The binder covers a patch of strands and loops on a cupin type-1 domain-containing protein from Bacteroidota. This surface mixes tryptophan, tyrosine and aliphatic side chains with polar groups and accessible backbone, offering both nonpolar contact and hydrogen bonds.

Target sequence: MEIQTYYFDDDGIIPNNLLPVILYQKVIDLKDASDWLERTFKNNNWLNNWRDIVLPYDHFHSNTHEVLGLGRGSVSLKIGGTHGKIFDLTNGDVIIIPAGVGHHALSAQNNYQFVGGYPNGDAWDLKTGLEKDERPQILKILKNVAVPETDPLFGRNGFLLEKWH

Starting design, a minibinder of 73 residues: MTEAQNRLRKAMDFLAYAIYLAERIYELMLAGGLKYAEEIKAMIAELQNTLGAFERSFKDFVKAFEREVREAQ

Predicted complex (target, then binder):
């Protein structure tokens, strides 16, 4: 398992976050890790879980952080908006996306399945950044999103808590 | 929000995007049809995938709602 962090600057449309995106590669070696990922996220208080694809356009959640674990298949996920980075994910990879960070599943034809989760199971909003009059409110909401008490994989003493201090 | 409410919101997000794609396909068909064939083909595939995601998310909503009704008695 390898762990990496990535920073994305505000681009004027997608706010992104000063907190880094955290990528955990090959957390578990299962062709279908969806059950394991969902249980693990739940046990670490990343709740309101779902299993499906991610929207295939640039979007973000202004009011909550998100974890995505790829349970099966492979997909390219663009993070950080137009000038962001493309991550080629395979089953067993996990990515933590801070509130405000853009994400966009590039068109994959195949059977892939993410497991999603949110700190405390909070409901998420859906933003694109294209409505300019929403931006001041978005930035205010982002400032108030709390850092979670637990890492979705490692709990109270995980790498998230180290990187998101 | 309850589990059912969250599942319905996710389904609604996919449905909204599917409607957007259908409208774009229609506009390109009117503007020149076969002139835009490659772009339209790509949007058709994306629309089909998005509708699949809507259907799955909507089924998840129905299951969660039925469970919540039983538990509320």
């Amino acid at each position: 398992m390898e762990i990496q962090t990535y920073y994305f600057d505000d681009d004027g449309i997608i706010p992104n976050n000063l907190l880094p995106v955290i990528l955990y590669q090959k957390v578990i070696d299962l062709k279908d890790a969806s059950d394991w990922l969902e249980r693990t996220f739940k046990n670490n208080n990343w709740l309101n879980n779902w299993r499906d694809i991610v929207l295939p356009y640039d979007h973000f959640h202004s009011n909550t952080h998100e974890v995505l674990g790829l349970g099966r298949g492979s997909v390219s996920l663009k993070i950080g908006g137009t000038h962001g980075k493309i991550f080629d994910l395979t089953n067993g990879d996990v990515i933590i996306i801070p509130a405000g960070v853009g994400h966009h599943a590039l068109s994959a034809q195949n059977n892939y399945q993410f497991v999603g989760g949110y700190p405390n199971g909070d409901a998420w909003d859906l933003k694109t950044g294209l409505e300019k009059d929403e931006r001041p409110q978005i930035l205010k909401i982002l400032k108030n999103v709390a850092v979670p008490e637990t890492d979705p994989l490692f709990g109270r003493n995980g790498f998230l808590l180290e990187k998101w201090h | 929000m309850t589990e059912a409410q969250n599942r319905l919101r996710k389904a609604m997000d996919f449905l909204a995007y599917a409607i957007y794609l259908a409208e774009r396909i229609y506009e390109l068909m009117l503007a020149g049809g076969l002139k835009y064939a490659e772009e339209i083909k790509a949007m058709i595939a994306e629309l089909q995938n998005t509708l699949g995601a809507f259907e799955r998310s909507f089924k998840d909503f129905v299951k969660a709602f039925e469970r919540e009704v039983r538990e509320a008695q």

All structures and effects on binding described here are computed, and only experiments could confirm them.

On the starting binder's first helix, N6 and R7 hydrogen-bond to the target's N48–N49 loop, K10 lies against target W50 and W124, and D13 meets target L126. Binder F14 rests on target I53 and L55, and binder Y17 on target P56 and Y57. From the second helix, E46 touches target P56, A53 touches target I53, and R56 forms a salt bridge with target D52. Every mutation below is in the binder, and each trial builds on the working design, the best variant so far.

Trial 1 makes F14Y, and predicted affinity falls sharply. The phenylalanine sits on the nonpolar side chains of target I53 and L55, while the tyrosine variant cannot be placed with confidence. The added hydroxyl may lack a suitable partner in this setting, making it costly to remove from water.

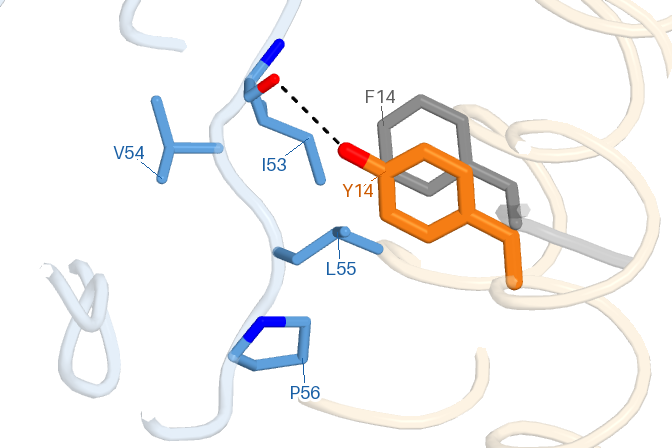
F14Y beside target I53, V54, L55 and P56, with the old side chain in gray, the new one in orange and target residues in blue. The close-ups each come from a single predicted structure, whose polar contacts are dashed; the description keeps to bonds found in a majority of the models.

Trial 2 combines R9K and F14I and gives a much poorer predicted binder. Binder R9, on the first helix, only grazes target W124, whereas F14 covers target I53 and L55. No reliable binding mode emerges after the change. Losing the broad ring is a plausible cause, but the trial does not separate the mutations.

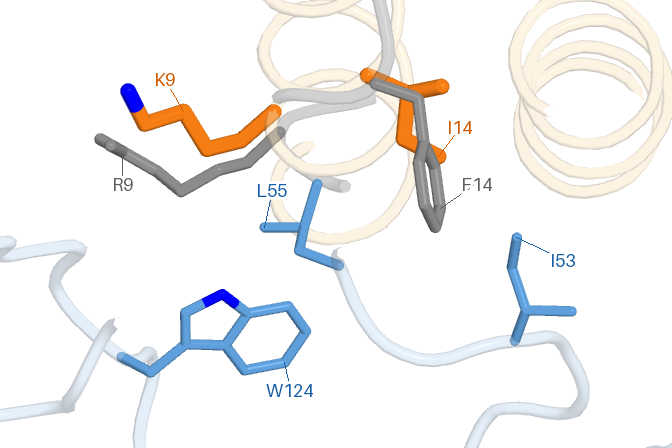
R9K and F14I, laid onto the earlier design's pose, near target I53, L55 and W124.

In trial 3, E46M is expected to reduce affinity greatly. The glutamate lies against target P56, and although methionine might seem a natural neighbor for a proline ring, the variant has no dependable placement. Polarity or charge may matter here in a way that the contact does not reveal.

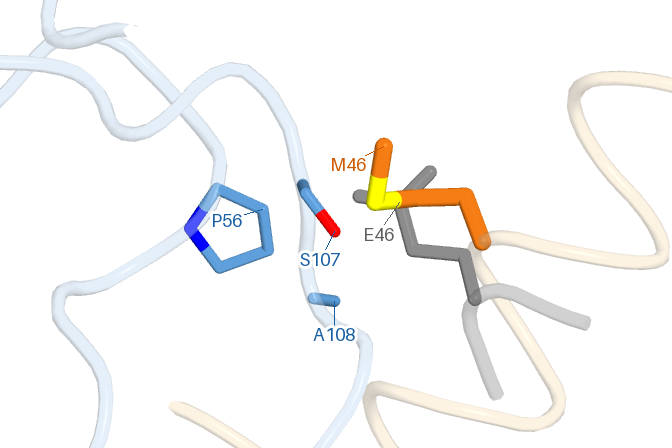
E46M with target P56, S107 and A108.

Trial 4 pairs N6H with R9Y, and predicted affinity drops steeply. Binder N6 both touches and hydrogen-bonds to target N48, an arrangement histidine may not reproduce, while tyrosine puts a rigid ring where R9 brushes target W124. The resulting complex is uncertain, and either mutation could be responsible.

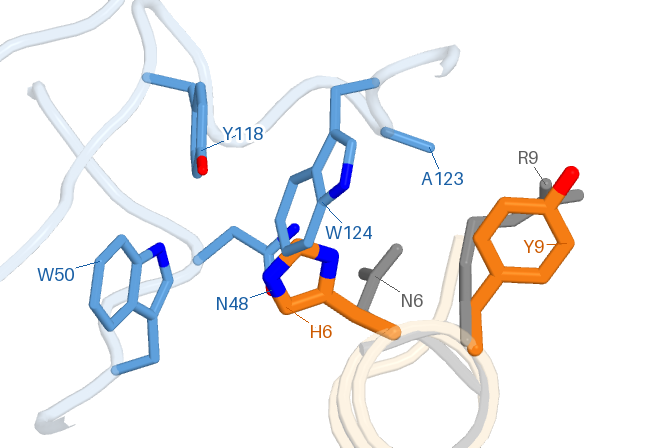
N6H and R9Y, superimposed on the earlier pose, with target N48, W50, Y118, A123 and W124.

Trial 5, K10L with Y17V, is expected to hurt binding. Binder K10 stretches along target W50 and W124, and binder Y17 covers target P56 and Y57. The shorter, branched replacements may not reach these surfaces, though without a trustworthy pose or separate variants the loss cannot be assigned to either.

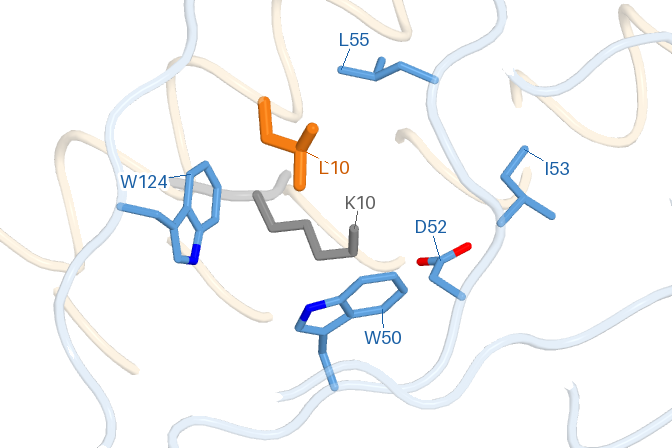
K10L among target W50, D52, I53, L55 and W124.

With D13N in trial 6, predicted affinity falls a long way. The aspartate lies against target L126, and the asparagine variant finds no convincing pose. Since the side chains are similar in size, the likely issue is charge or hydrogen-bonding pattern, which contact with a leucine does not explain.

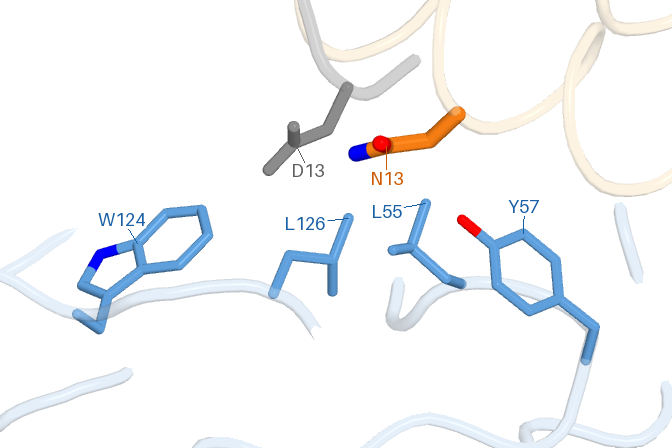
D13N near target L55, Y57, W124 and L126.

Trial 7 introduces F14G, a far poorer predicted binder. Glycine removes the whole side chain that covers target I53 and L55, and the binder's placement becomes uncertain. Lost nonpolar contact is the simplest reading, and glycine may also loosen the helix. The starting sequence remains the working design.

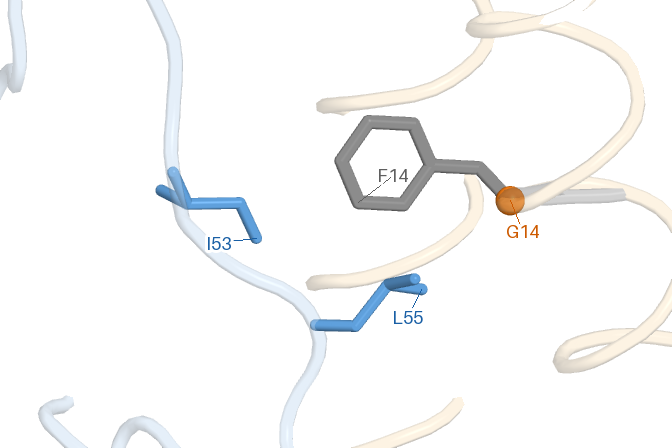
F14G, laid onto the earlier pose, opposite target I53 and L55.

Trial 8 makes K10R, and predicted affinity rises. Where lysine lies against target W50 and W124, arginine stays on W50 and hydrogen-bonds to the backbone of target I53. Its longer reach and flat guanidinium group probably let it combine aromatic contact with a polar anchor while keeping the positive charge. K10R enters the working design.

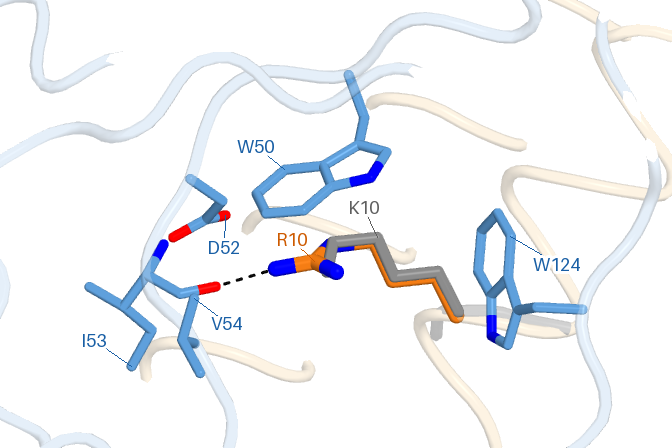
K10R with target W50, D52, I53, V54 and W124.

Trial 9 makes F14Y again, now alongside R10, and it is expected to enhance affinity greatly. The ring still covers target I53 and L55, and the tyrosine adds a hydrogen bond to the I53 backbone. Binder R10 gives up its own bond to that backbone for one to target Y118, and binder D13 gains a hydrogen bond to target W124.

The only difference from the trial 1 variant is arginine at binder position 10, which suggests that the hydroxyl pays off when its neighbor can help complete a polar network. F14Y is carried forward with K10R.

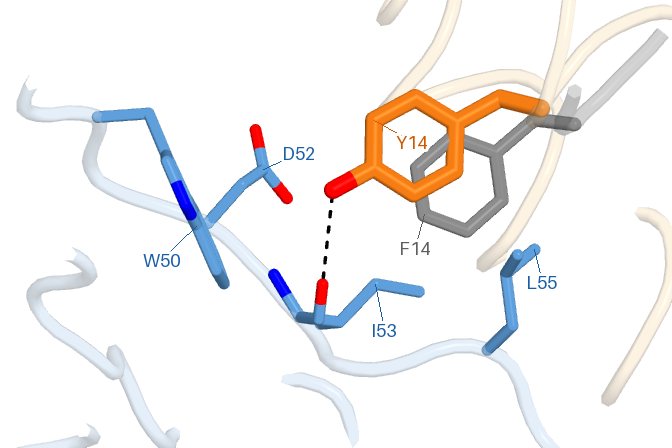
F14Y with target W50, D52, I53 and L55.

Trial 10 changes the second helix with E46N and N49R, giving a much poorer predicted binder. Binder N46 still touches target P56. Binder N49 hydrogen-bonds to the backbone of target A108 and rests against target N110, whereas R49 merely leans on A108. The lost bond, the shift toward positive charge, or both may account for the result.

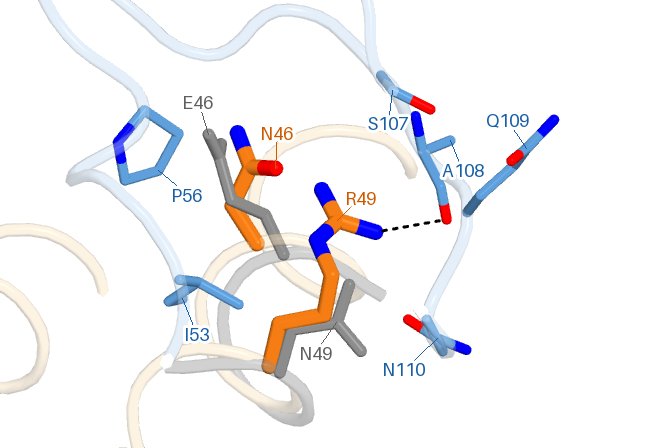
E46N and N49R near target I53, P56 and the S107–N110 segment.

In trial 11, R9F is expected to hurt binding badly. In the working design, binder R9 now lies against target W124 and hydrogen-bonds to its backbone. A phenylalanine side chain cannot make that bond, and the variant has no reliable pose, suggesting that an aromatic ring is no substitute here.

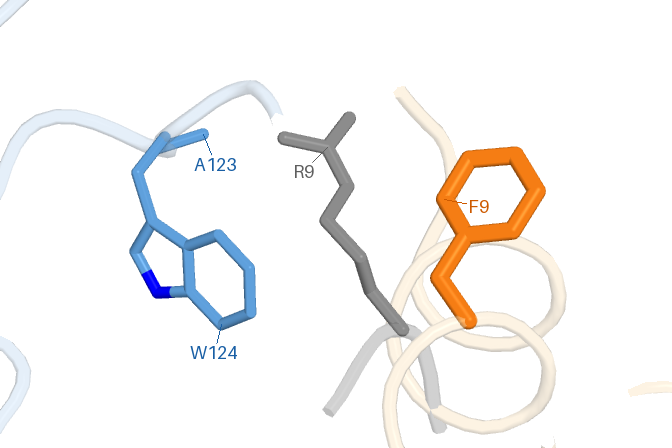
R9F beside target A123 and W124.

Trial 12 makes E46R, and predicted affinity falls sharply. The arginine meets target Y57 instead of P56, and the binder shifts. Binder Y14, Y17 and Y20 pick up contacts with target W124, L126 and E131, respectively. However, binder R10 loses its bond to target Y118, and binder D13 loses both its bond to target W124 and its contact with L126. The new packing apparently cannot repay the disrupted polar network.

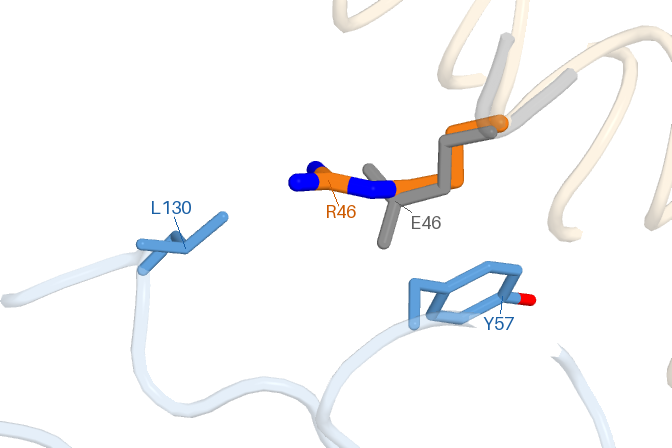
E46R, with the old binder laid onto the new pose, near target Y57 and L130.

R10T, in trial 13, is expected to reduce affinity severely. Arginine spans target W50 and W124 and reaches target Y118, while the threonine variant cannot be positioned reliably. A short, branched side chain probably reaches too little of this site, and it is also less favorable in a helix.

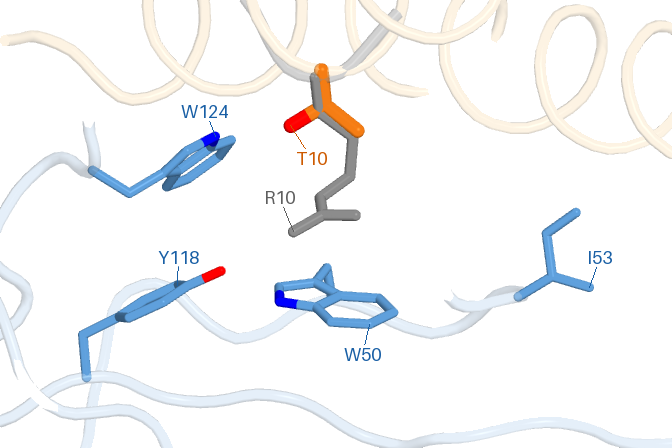
R10T, superimposed on the earlier pose, with target W50, I53, Y118 and W124.

Trial 14 combines R9K and T50V and yields a better predicted binder. Lysine preserves arginine's contact with target W124 and the bond to its backbone. On the second helix, T50 only skims target I53, whereas V50 settles against target P56, and binder R56 gains contact with target N110. Replacing a hydroxyl with a methyl plausibly suits the nonpolar proline, but neither mutation is tested alone. Both join the working design.

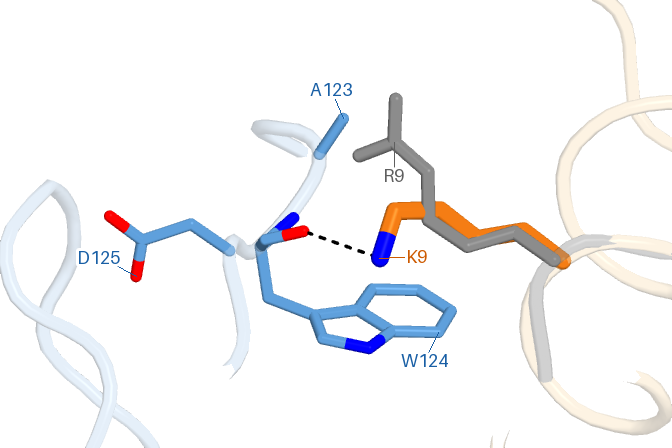
R9K alongside target A123, W124 and D125.

Trial 15 introduces A16D, and predicted affinity is essentially unchanged. Neither alanine nor aspartate at this first-helix position makes lasting contact with the target, which probably explains why the added charge is tolerated. The working design keeps A16.

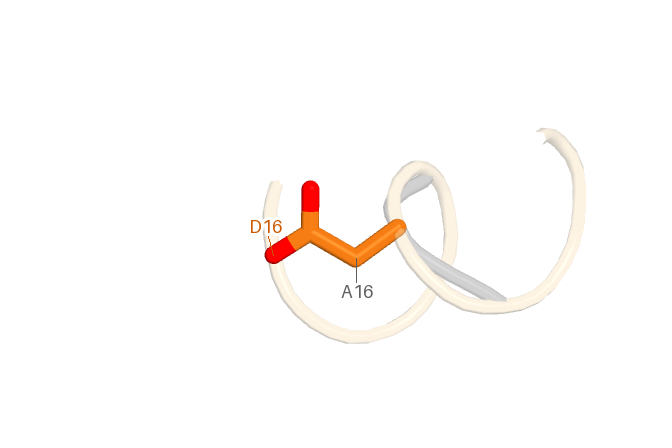
A16D, with no target residue close enough to be drawn.

In trial 16, M1W leaves predicted affinity about level. At the binder's N-terminus, methionine makes only glancing contact with target A123, and tryptophan rests against it more fully. Contact from a potentially mobile chain end may add little, and the mutation is not kept.

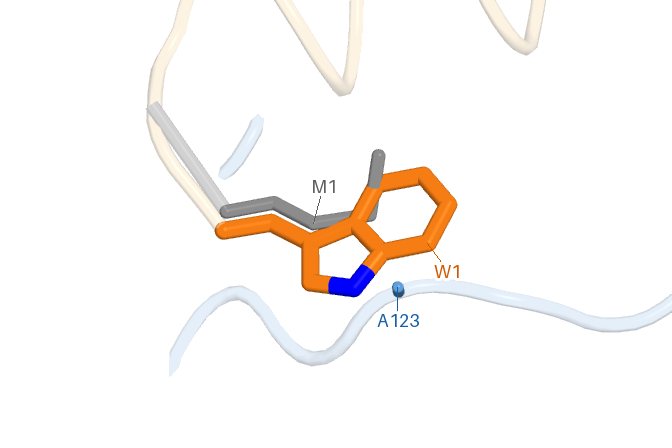
M1W next to target A123.

Trial 17 makes K9I, a far poorer predicted binder. Lysine runs along target W124 and bonds to its backbone, while the isoleucine variant has no credible placement. As with phenylalanine, the result suggests that a nonpolar side chain cannot replace a long, positively charged hydrogen-bond donor here. K9 stays.

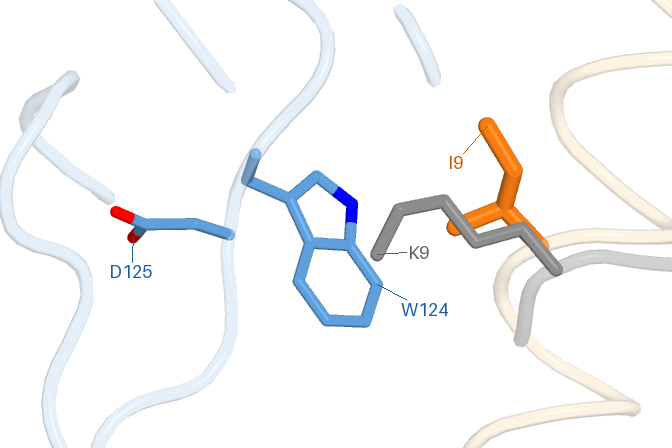
K9I beside target W124 and D125.

The best design overall comes from trial 14. It carries R9K, K10R, F14Y and T50V, has a confidently modelled interface, and is a far better predicted binder than the start.

Its sequence: MTEAQNRLKRAMDYLAYAIYLAERIYELMLAGGLKYAEEIKAMIAELQNVLGAFERSFKDFVKAFEREVREAQ

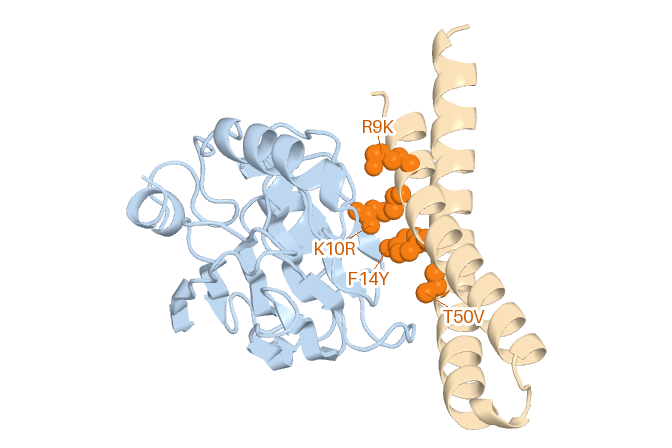
The whole final complex, with the target in pale blue, the binder in pale orange and the side chains that differ from the start as orange spheres.

On this target, the predictions favor a first helix that combines packing with hydrogen bonds. Binder position 10 does best as arginine, lying against target W50 and W124 and bonding to Y118. With that arginine present, binder position 14 favors tyrosine, which covers target I53 and L55 and bonds to the I53 backbone. Lysine or arginine at binder position 9 and aspartate at 13 both hydrogen-bond to target W124.

Around target P56, the favored arrangement has binder E46, Y17 and V50, although only the glutamate is tested on its own. Binder N6 and R7 hold the target's N48–N49 loop, and binder R56 pairs with target D52, but their individual contributions remain untested. Binder positions 1 and 16 appear to offer some freedom.

The predictions argue against nonpolar side chains at binder position 9, short ones at 10, asparagine at 13, loss of the ring at 14, and methionine or arginine at 46. They also disfavor Y14 next to K10, so binder positions 10 and 14 are best chosen as a pair.